Side-chain swaps in a minibinder against the DnaA regulatory inactivator Hda

Target, Hda from the Klebsiella/Raoultella group: MGYVPLDKRTWFVPEVLEGMEQLSLVCIDNIECAAGDEPWEMAIFNLYNRILESGKTRLLITGDSPPRQLNLGLADLASRLDWGQIYKLQPLSDEDKLQALQLRARLRGFEMPEDVCRFLLKRLDREMRSLFMTLDQLDRASITAQRKLTIPFVKEILKL

Starting binder, 64 residues: MSDSDYKFDELENIVMYLIPPFFGFPPKVEDILAAFEFHFKEKGFDPVITEVALKQLKKLIEEQ

Modelled complex:
């Protein structure tokens, strides 16, 4: 498997793509970073064509916008990206964030009650790094106090 | 700090172009999810965020 982070493309040369059509999977990340970079665009286009000829490599390319909006200098590369299956991921919804909190708790060996999770999402910064740090704090406090996580206890710990 | 600074909320603005190795045959859902799991891991997403993102992606694929 190969991974090519184009947001760091100045750390290596486009020739690193040579021979990648022999791999089962190649991931090219952040293609918008190579827009207008003719050596990189040409190298990606040539790799695409070698993969089509070999027929054994799965190619995953990610970017920040649909293919026609990438402002690629090489029009043939832009049209090739349109041939693929295109998926757009969405930001985490509140339900996604609730599931993440509960999964994180289970991996640490405890259960986060749904009402506590929803309370945290309503009262705190909804950024997941902050939510996970708060969850870790609540876990440690619950163990130390030998108390179950309830909304009154959580308010006590977080000084709400 | 020891800094495996995982990425947490960078799912917005990821547009993905999967190019199958076989013309005329769509890839299996499991193969698509495995490719994205590899991508998220290499990109440095938190493992919990990766799992939730893969569940979202599975729904997207199955709705097509």
């Amino acid at each position: 498997m190969g991974y090519v982070p184009l947001d760091k493309r100045t750390w290596f040369v486009p020739e690193v793509l040579e021979g990648m059509e022999q791999l089962s999977l190649v991931c090219i990340d952040n293609i918008e970073c190579a827009a207008g970079d003719e050596p990189w665009e040409m190298a990606i286009f040539n790799l695409y064509n070698r993969i089509l000829e070999s027929g054994k490599t799965r190619l995953l390319i990610t970017g920040d916008s649909p293919p026609r909006q990438l402002n690629l200098g090489l029009a043939d590369l832009a049209s090739r990206l349109d041939w693929g299956q295109i998926y757009k991921l969405q930001p985490l919804s509140d339900e996604d964030k609730l599931q993440a909190l509960q999964l994180r708790a289970r991996l640490r060996g405890f259960e986060m009650p749904e009402d506590v999770c929803r309370f945290l999402l309503k009262r705190l910064d909804r950024e997941m790094r902050s939510l996970f740090m708060t969850l870790d704090q609540l876990d440690r406090a619950s163990i130390t106090a030998q108390r179950k996580l309830t909304i009154p206890f959580v308010k006590e710990i977080l000084k709400l | 700090m020891s800094d495996s600074d995982y990425k947490f909320d960078e799912l917005e603005n990821i547009v993905m172009y999967l190019i199958p190795p076989f013309f005329g045959f769509p890839p299996k859902v499991e193969d698509i999810l495995a490719a994205f799991e590899f991508h998220f891991k290499e990109k440095g997403f938190d493992p919990v965020i990766t799992e939730v993102a893969l569940k979202q992606l599975k729904k997207l694929i199955e709705e097509q």

In the starting model, a binder strand paired with the target strands around Ile61 and Tyr87. The binder's second helix covered target Leu25, Cys27 and Leu60, and its third reached toward target Leu92, Met128 and Phe132. All structures and outcomes described here were computed, and none was measured in an assay.

The first trial, L18N, was predicted to leave the complex about as stable as before. Leu18, in the binder strand, had packed against target Leu60 and formed a backbone hydrogen bond with target Gln85. Asparagine lost both and bonded to the backbone of target Leu81, which may have offset the loss. The starting design remained the running best.

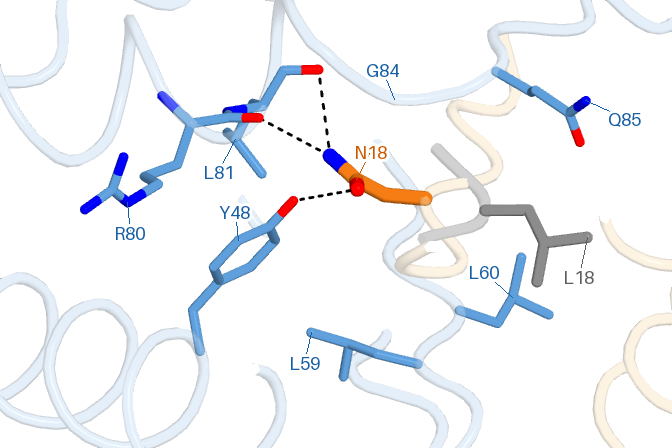
L18N near target Leu60, Leu81 and Gln85, with the old side chain in gray, the new one in orange and target residues in blue. Here and below, any dashes link polar atoms that lie close in one sampled model; the discussion ignores those that don't recur across predictions.

Trial 2, F40K/Q64F, was predicted to destabilize the complex severely and was dropped. Phe40 in the binder's second helix had rested on target Leu89, whereas lysine found no lasting partner. At the binder's C-terminus, Phe64 kept the contact with target Tyr87 and added target Gln85. Replacing a nonpolar contact with a charge was the likelier cause, although the swaps were not tested separately.

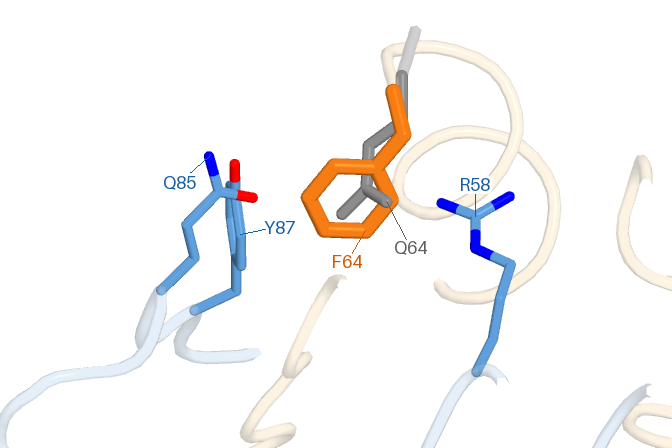
Q64F near target Gln85 and Tyr87, with the old binder laid onto the new pose.

For P21H, in trial 3, the predicted effect was neutral. Pro21, just past the binder strand, had touched target Lys56 and Arg58. Histidine kept the first, lost the second and formed a hydrogen bond to the backbone of target Gly55. The exchange appeared roughly even, and proline was retained.

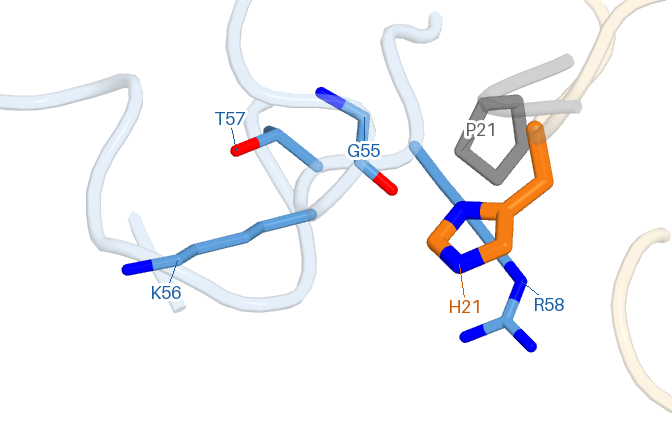
P21H beside target Gly55, Lys56 and Arg58.

Trial 4 combined Q56L/I61S, with a negative predicted effect. Both positions lay in the binder's third helix. Gln56 had hydrogen-bonded to the backbone of target Gln90, which a leucine side chain cannot do, and Leu56 lay against target Asp96 instead. Ile61 had packed on target Tyr87, which the smaller serine hardly reached. Either loss could have been responsible, and neither swap was kept.

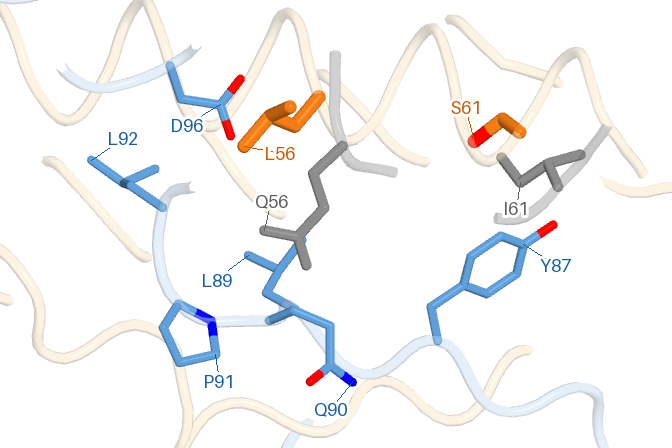
Q56L/I61S with target Tyr87, Gln90 and Asp96.

V15T, in trial 5, made no appreciable difference to predicted stability. In the loop leading into the binder strand, threonine preserved valine's backbone bond with target Gly63 and its contact with target Ser65, and also touched target Pro66. The similar branched shapes of the two residues probably explained the tolerance. The running best was unchanged.

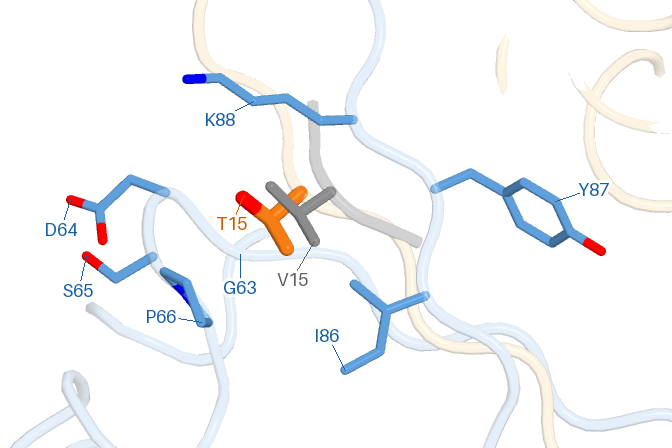
V15T beside target Gly63, Ser65 and Pro66.

In trial 6, H39W/L60Q was predicted to stabilize the complex, and this design became the running best. His39 in the binder's second helix had contacted target Asp29, Leu60 and Thr62. Tryptophan kept the latter two, extended to target Cys27 and Leu89, and hydrogen-bonded to target Asp29. Its large ring, bearing an NH donor, seemed suited to a nonpolar patch with an acidic edge. In the third helix, binder Leu60 had touched target Leu89, while Gln60 bonded to the backbone of target Lys88. The gain could not be assigned to either swap alone.

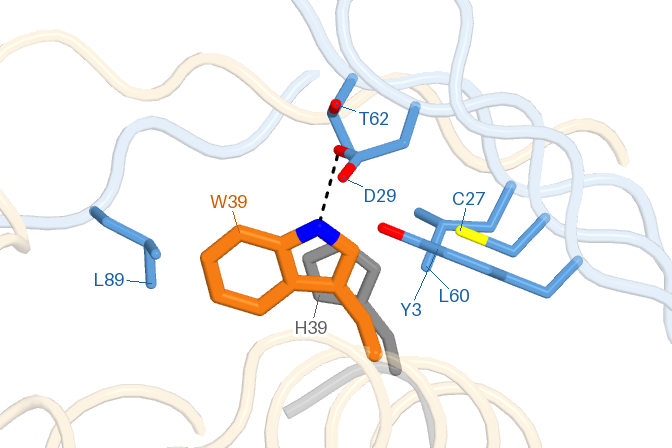
H39W among target Cys27, Asp29, Leu60, Thr62 and Leu89.

Trial 7 tested V15T/E42Q, whose predicted effect relative to the new running best was negligible. Binder Thr15 again reproduced valine's contacts with target Gly63 and Ser65. In the binder's second helix, Gln42 lay against target Tyr3 just as glutamate had, suggesting that this contact did not need a charge. The pair was not carried forward.

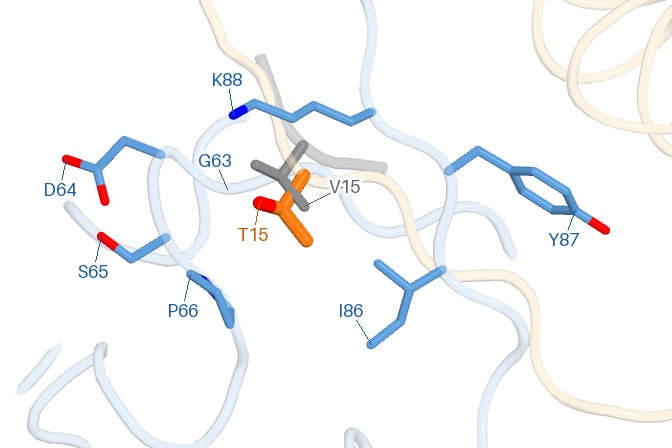
V15T near target Gly63 and Ser65.

Predicted stability also held level with D9S in trial 8, and the swap was not adopted. Asp9 in the binder's first helix had touched target Met128 and bonded to its backbone, but sat close to the like-charged target Glu127. Serine made no persistent contact. Relief of the repulsion may have balanced the lost bond.

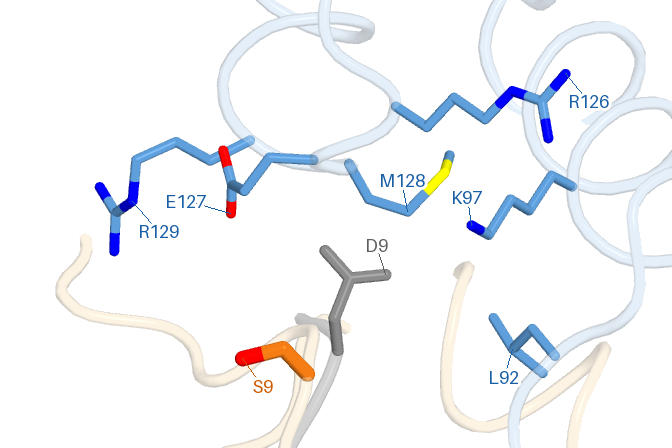
D9S near target Glu127 and Met128.

Trial 9, P20V, had a positive predicted effect and supplied the next running best. Pro20 in the binder strand had made no stable contact, and proline lacks the backbone NH used in strand pairing. Valine formed a backbone bond with target Gln85 and packed against target Tyr87. The pairing also slid by two residues, so that binder Met16 now bonded with target Leu89, binder Tyr17 with target Gly63 and binder Leu18 with target Tyr87. A strand-favoring residue at position 20 probably made this new register accessible.

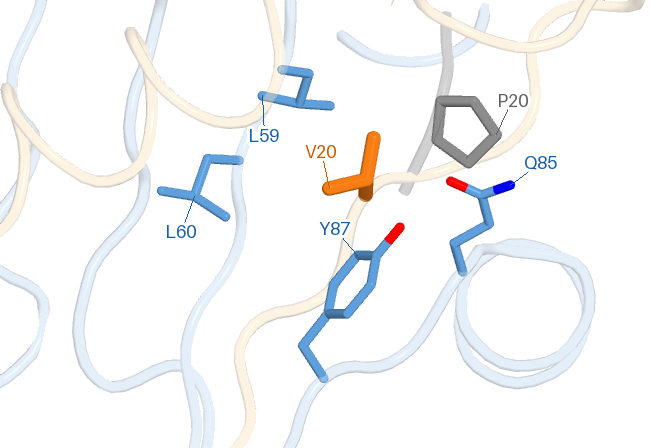
P20V near target Gln85 and Tyr87, with the old binder laid onto the new pose.

The V15H/L18M pair in trial 10 was predicted to destabilize the complex. Binder Val15 had touched target Lys88, and histidine added target Ser65, Pro66 and a backbone bond with Gly63. Binder Leu18 had touched target Thr62 and paired with Tyr87, whereas methionine lay against target Arg58 and Leu60 and paired with Gln85. These backbone partners matched the starting register, so the strand had apparently slipped back. Which swap drove the shift was unresolved, and both were discarded.

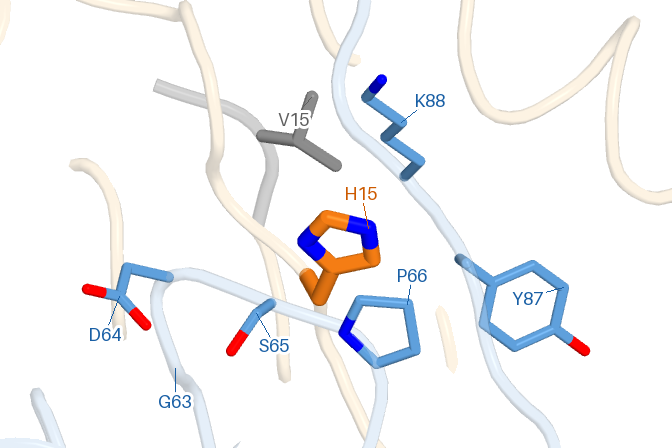
V15H near target Gly63, Ser65, Pro66 and Lys88, with the old binder laid onto the new pose.

With L57I in trial 11, the predicted effect was negative, and leucine stayed. Both side chains packed against target Leu89 from the binder's third helix, although binder Gln64 lost a hydrogen bond to the backbone of target Ile86. The contacts offered little explanation, but isoleucine's branching near the backbone may have suited the helix less well.

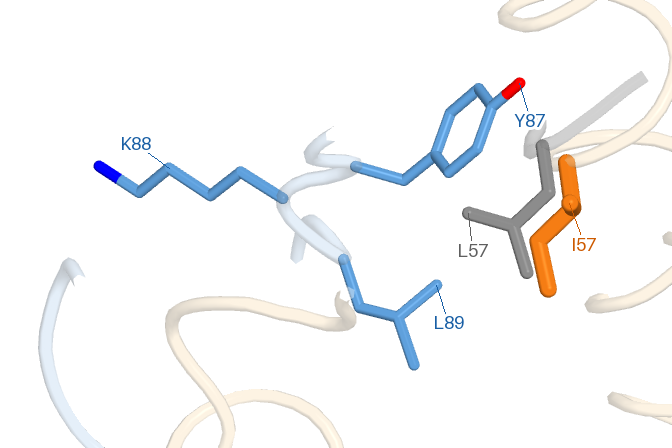
L57I beside target Leu89.

Trial 12 introduced I14K, which was predicted to stabilize the complex and entered the running best. In the loop before the binder strand, isoleucine had only grazed target Leu89 and Pro91, and lysine did the same while also brushing target Gln90. Elsewhere, binder Val15 gained contact with target Pro91, binder Phe22 with target Trp83 and binder Gln56 with target Leu89. The benefit may therefore have been indirect, since the lysine's own contacts did not account for it.

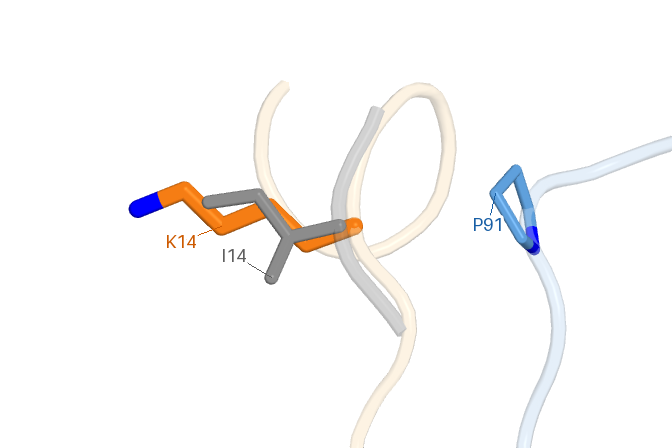
I14K near target Pro91.

F23P, in trial 13, had a strongly negative predicted effect and was rejected. From the loop after the binder strand, Phe23 had packed against target Tyr48, Ile51, Leu52 and Leu59. Proline reached only target Leu52. Farther away, binder Leu11 and Glu12 lost their hydrogen bonds to the backbones of target Leu92 and Met128, respectively. The aromatic ring probably served as a hydrophobic anchor that the small, rigid proline could not replace.

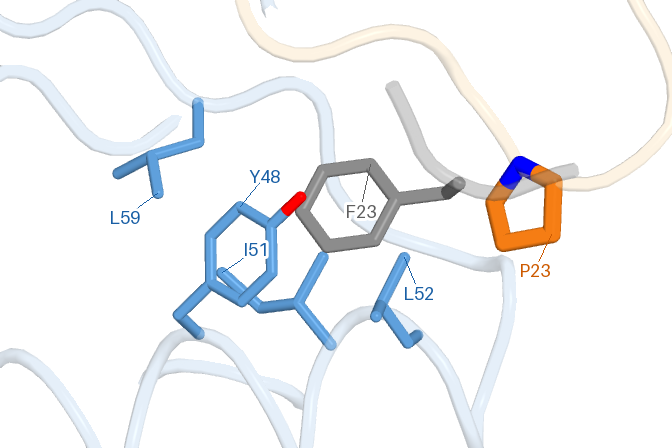
F23P among target Tyr48, Ile51, Leu52 and Leu59.

In trial 14, K43Y was predicted to destabilize the complex. Lys43 in the binder's second helix had formed a salt bridge with target Asp29 and a hydrogen bond with target Asn30. Tyrosine still touched the aspartate but made neither polar interaction. This acidic spot appeared to favor a positive charge over aromatic bulk, and lysine was retained.

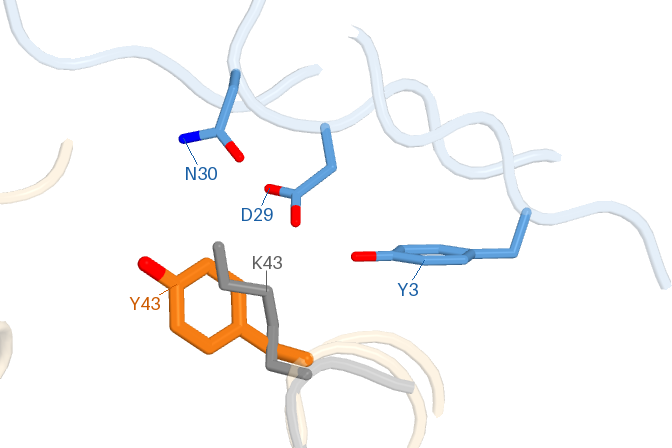
K43Y beside target Asp29 and Asn30.

Trial 15, V20I, left predicted stability essentially unchanged. Isoleucine kept the binder strand's backbone bond with target Gln85 but lost valine's packing on target Tyr87. This was consistent with position 20 contributing mainly through its backbone, which either branched residue could supply. Valine stayed in the running best.

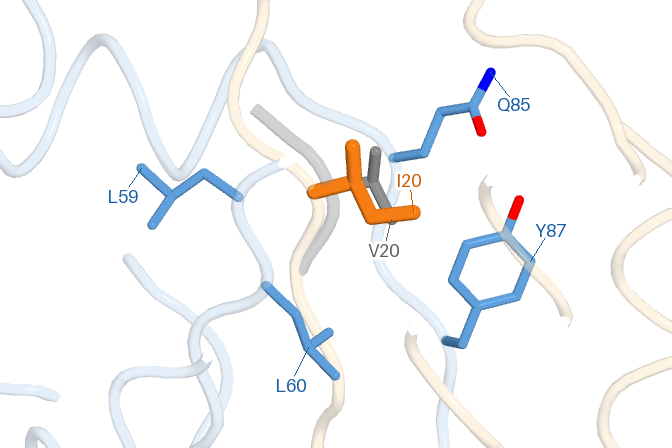
V20I near target Gln85 and Tyr87.

The predicted effect of I49E in trial 16 was negative. Ile49 in the binder's third helix had sat among target Leu92, Met128 and Phe132. Glutamate kept the last two contacts and lost the first, and binder Leu11 lost its backbone bond with target Leu92. Placing a carboxylate in this nonpolar cluster was probably costly, and the swap was set aside.

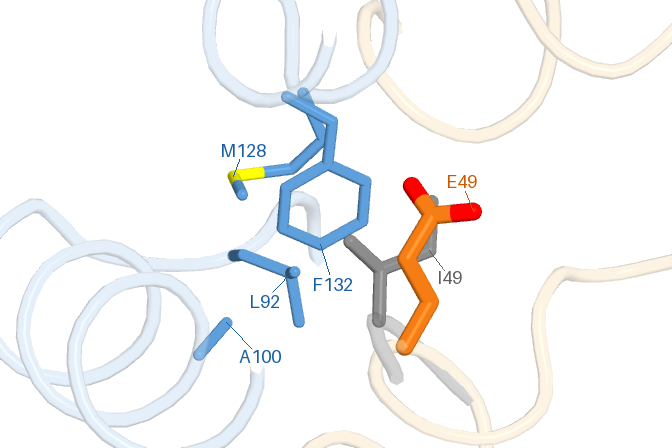
I49E among target Leu92, Met128 and Phe132.

For S4Q in trial 17, neither stabilization nor destabilization was predicted. Near the binder's N-terminus, the backbone of Ser4 had hydrogen-bonded to target Arg129. Glutamine held no regular contact, but neighboring binder Asp5 formed a salt bridge with the same arginine, possibly compensating. Serine was kept.

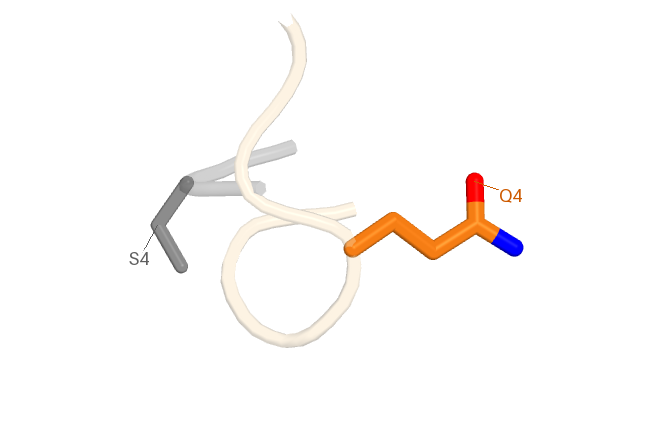
S4Q, with the old binder laid onto the new pose and no target residue close enough to be drawn.

Trial 18, Y17M, was predicted to destabilize the complex markedly and was not kept. Tyr17 in the binder strand had paired with target Gly63 and packed against target Asp64, Ser65, Pro66 and Lys88. Methionine instead paired with target Ile61, as in the starting register, and touched target Ile61, Thr62, Pro67 and Leu81. Binder Leu11 and Glu12 also lost their bonds to the target backbone. The tyrosine ring probably helped hold the shifted register in a way that the flexible methionine could not.

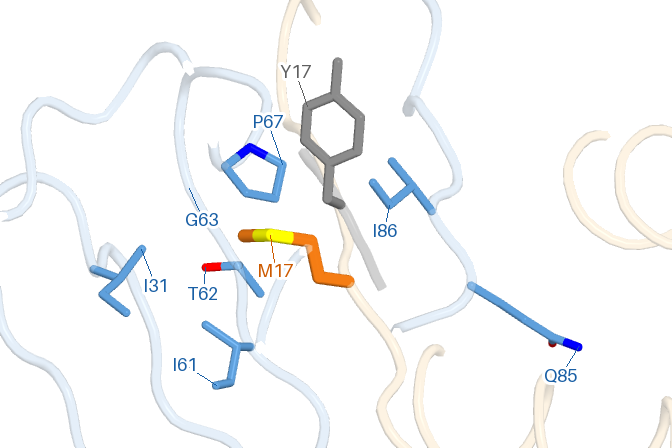
Y17M near target Ile61, Thr62 and Pro67, with the old binder laid onto the new pose.

The best design overall came from trial 12 and carried I14K/P20V/H39W/L60Q. It was predicted to form a much more stable complex than the starting binder, and its interface was modelled with confidence.

Final binder: MSDSDYKFDELENKVMYLIVPFFGFPPKVEDILAAFEFWFKEKGFDPVITEVALKQLKKQIEEQ

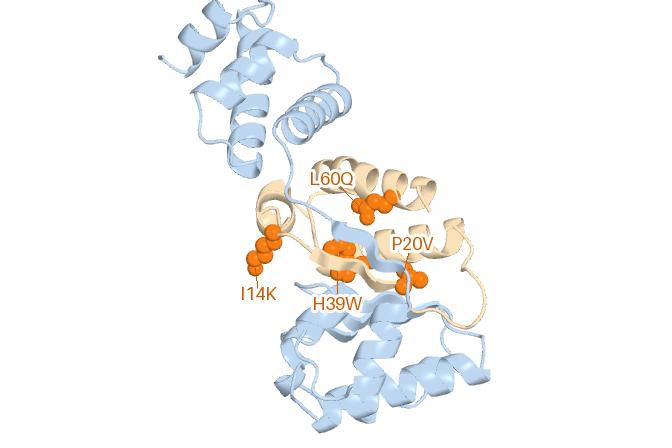
The final complex, with the target in pale blue, the binder in pale orange and side chains that differ from the start as orange spheres.

Overall, the predictions favored a binder strand paired with target Gly63 and Ile61 on one side and target Leu89, Tyr87 and Gln85 on the other. That arrangement went with tyrosine at binder position 17 and valine or isoleucine at 20. Nonpolar patches on the target favored an aromatic ring at binder position 23, against target Tyr48, Ile51 and Leu52, and a hydrophobic side chain at 49, against target Leu92, Met128 and Phe132. Target Asp29 favored lysine at binder position 43. Tryptophan at 39 and glutamine at 60 were favored as a pair, while lysine at 14 and leucine at 57 were preferred for less clear reasons.

Binder positions 4, 9 and 42 tolerated the polar swaps tried. The predictions argued against proline at 20 or 23, a negative charge at 49 and changes that returned the strand to its starting register. Less directly, because the evidence came from paired swaps, they also argued against giving up Phe40, or Gln56 together with Ile61, along target Tyr87 to Gln90.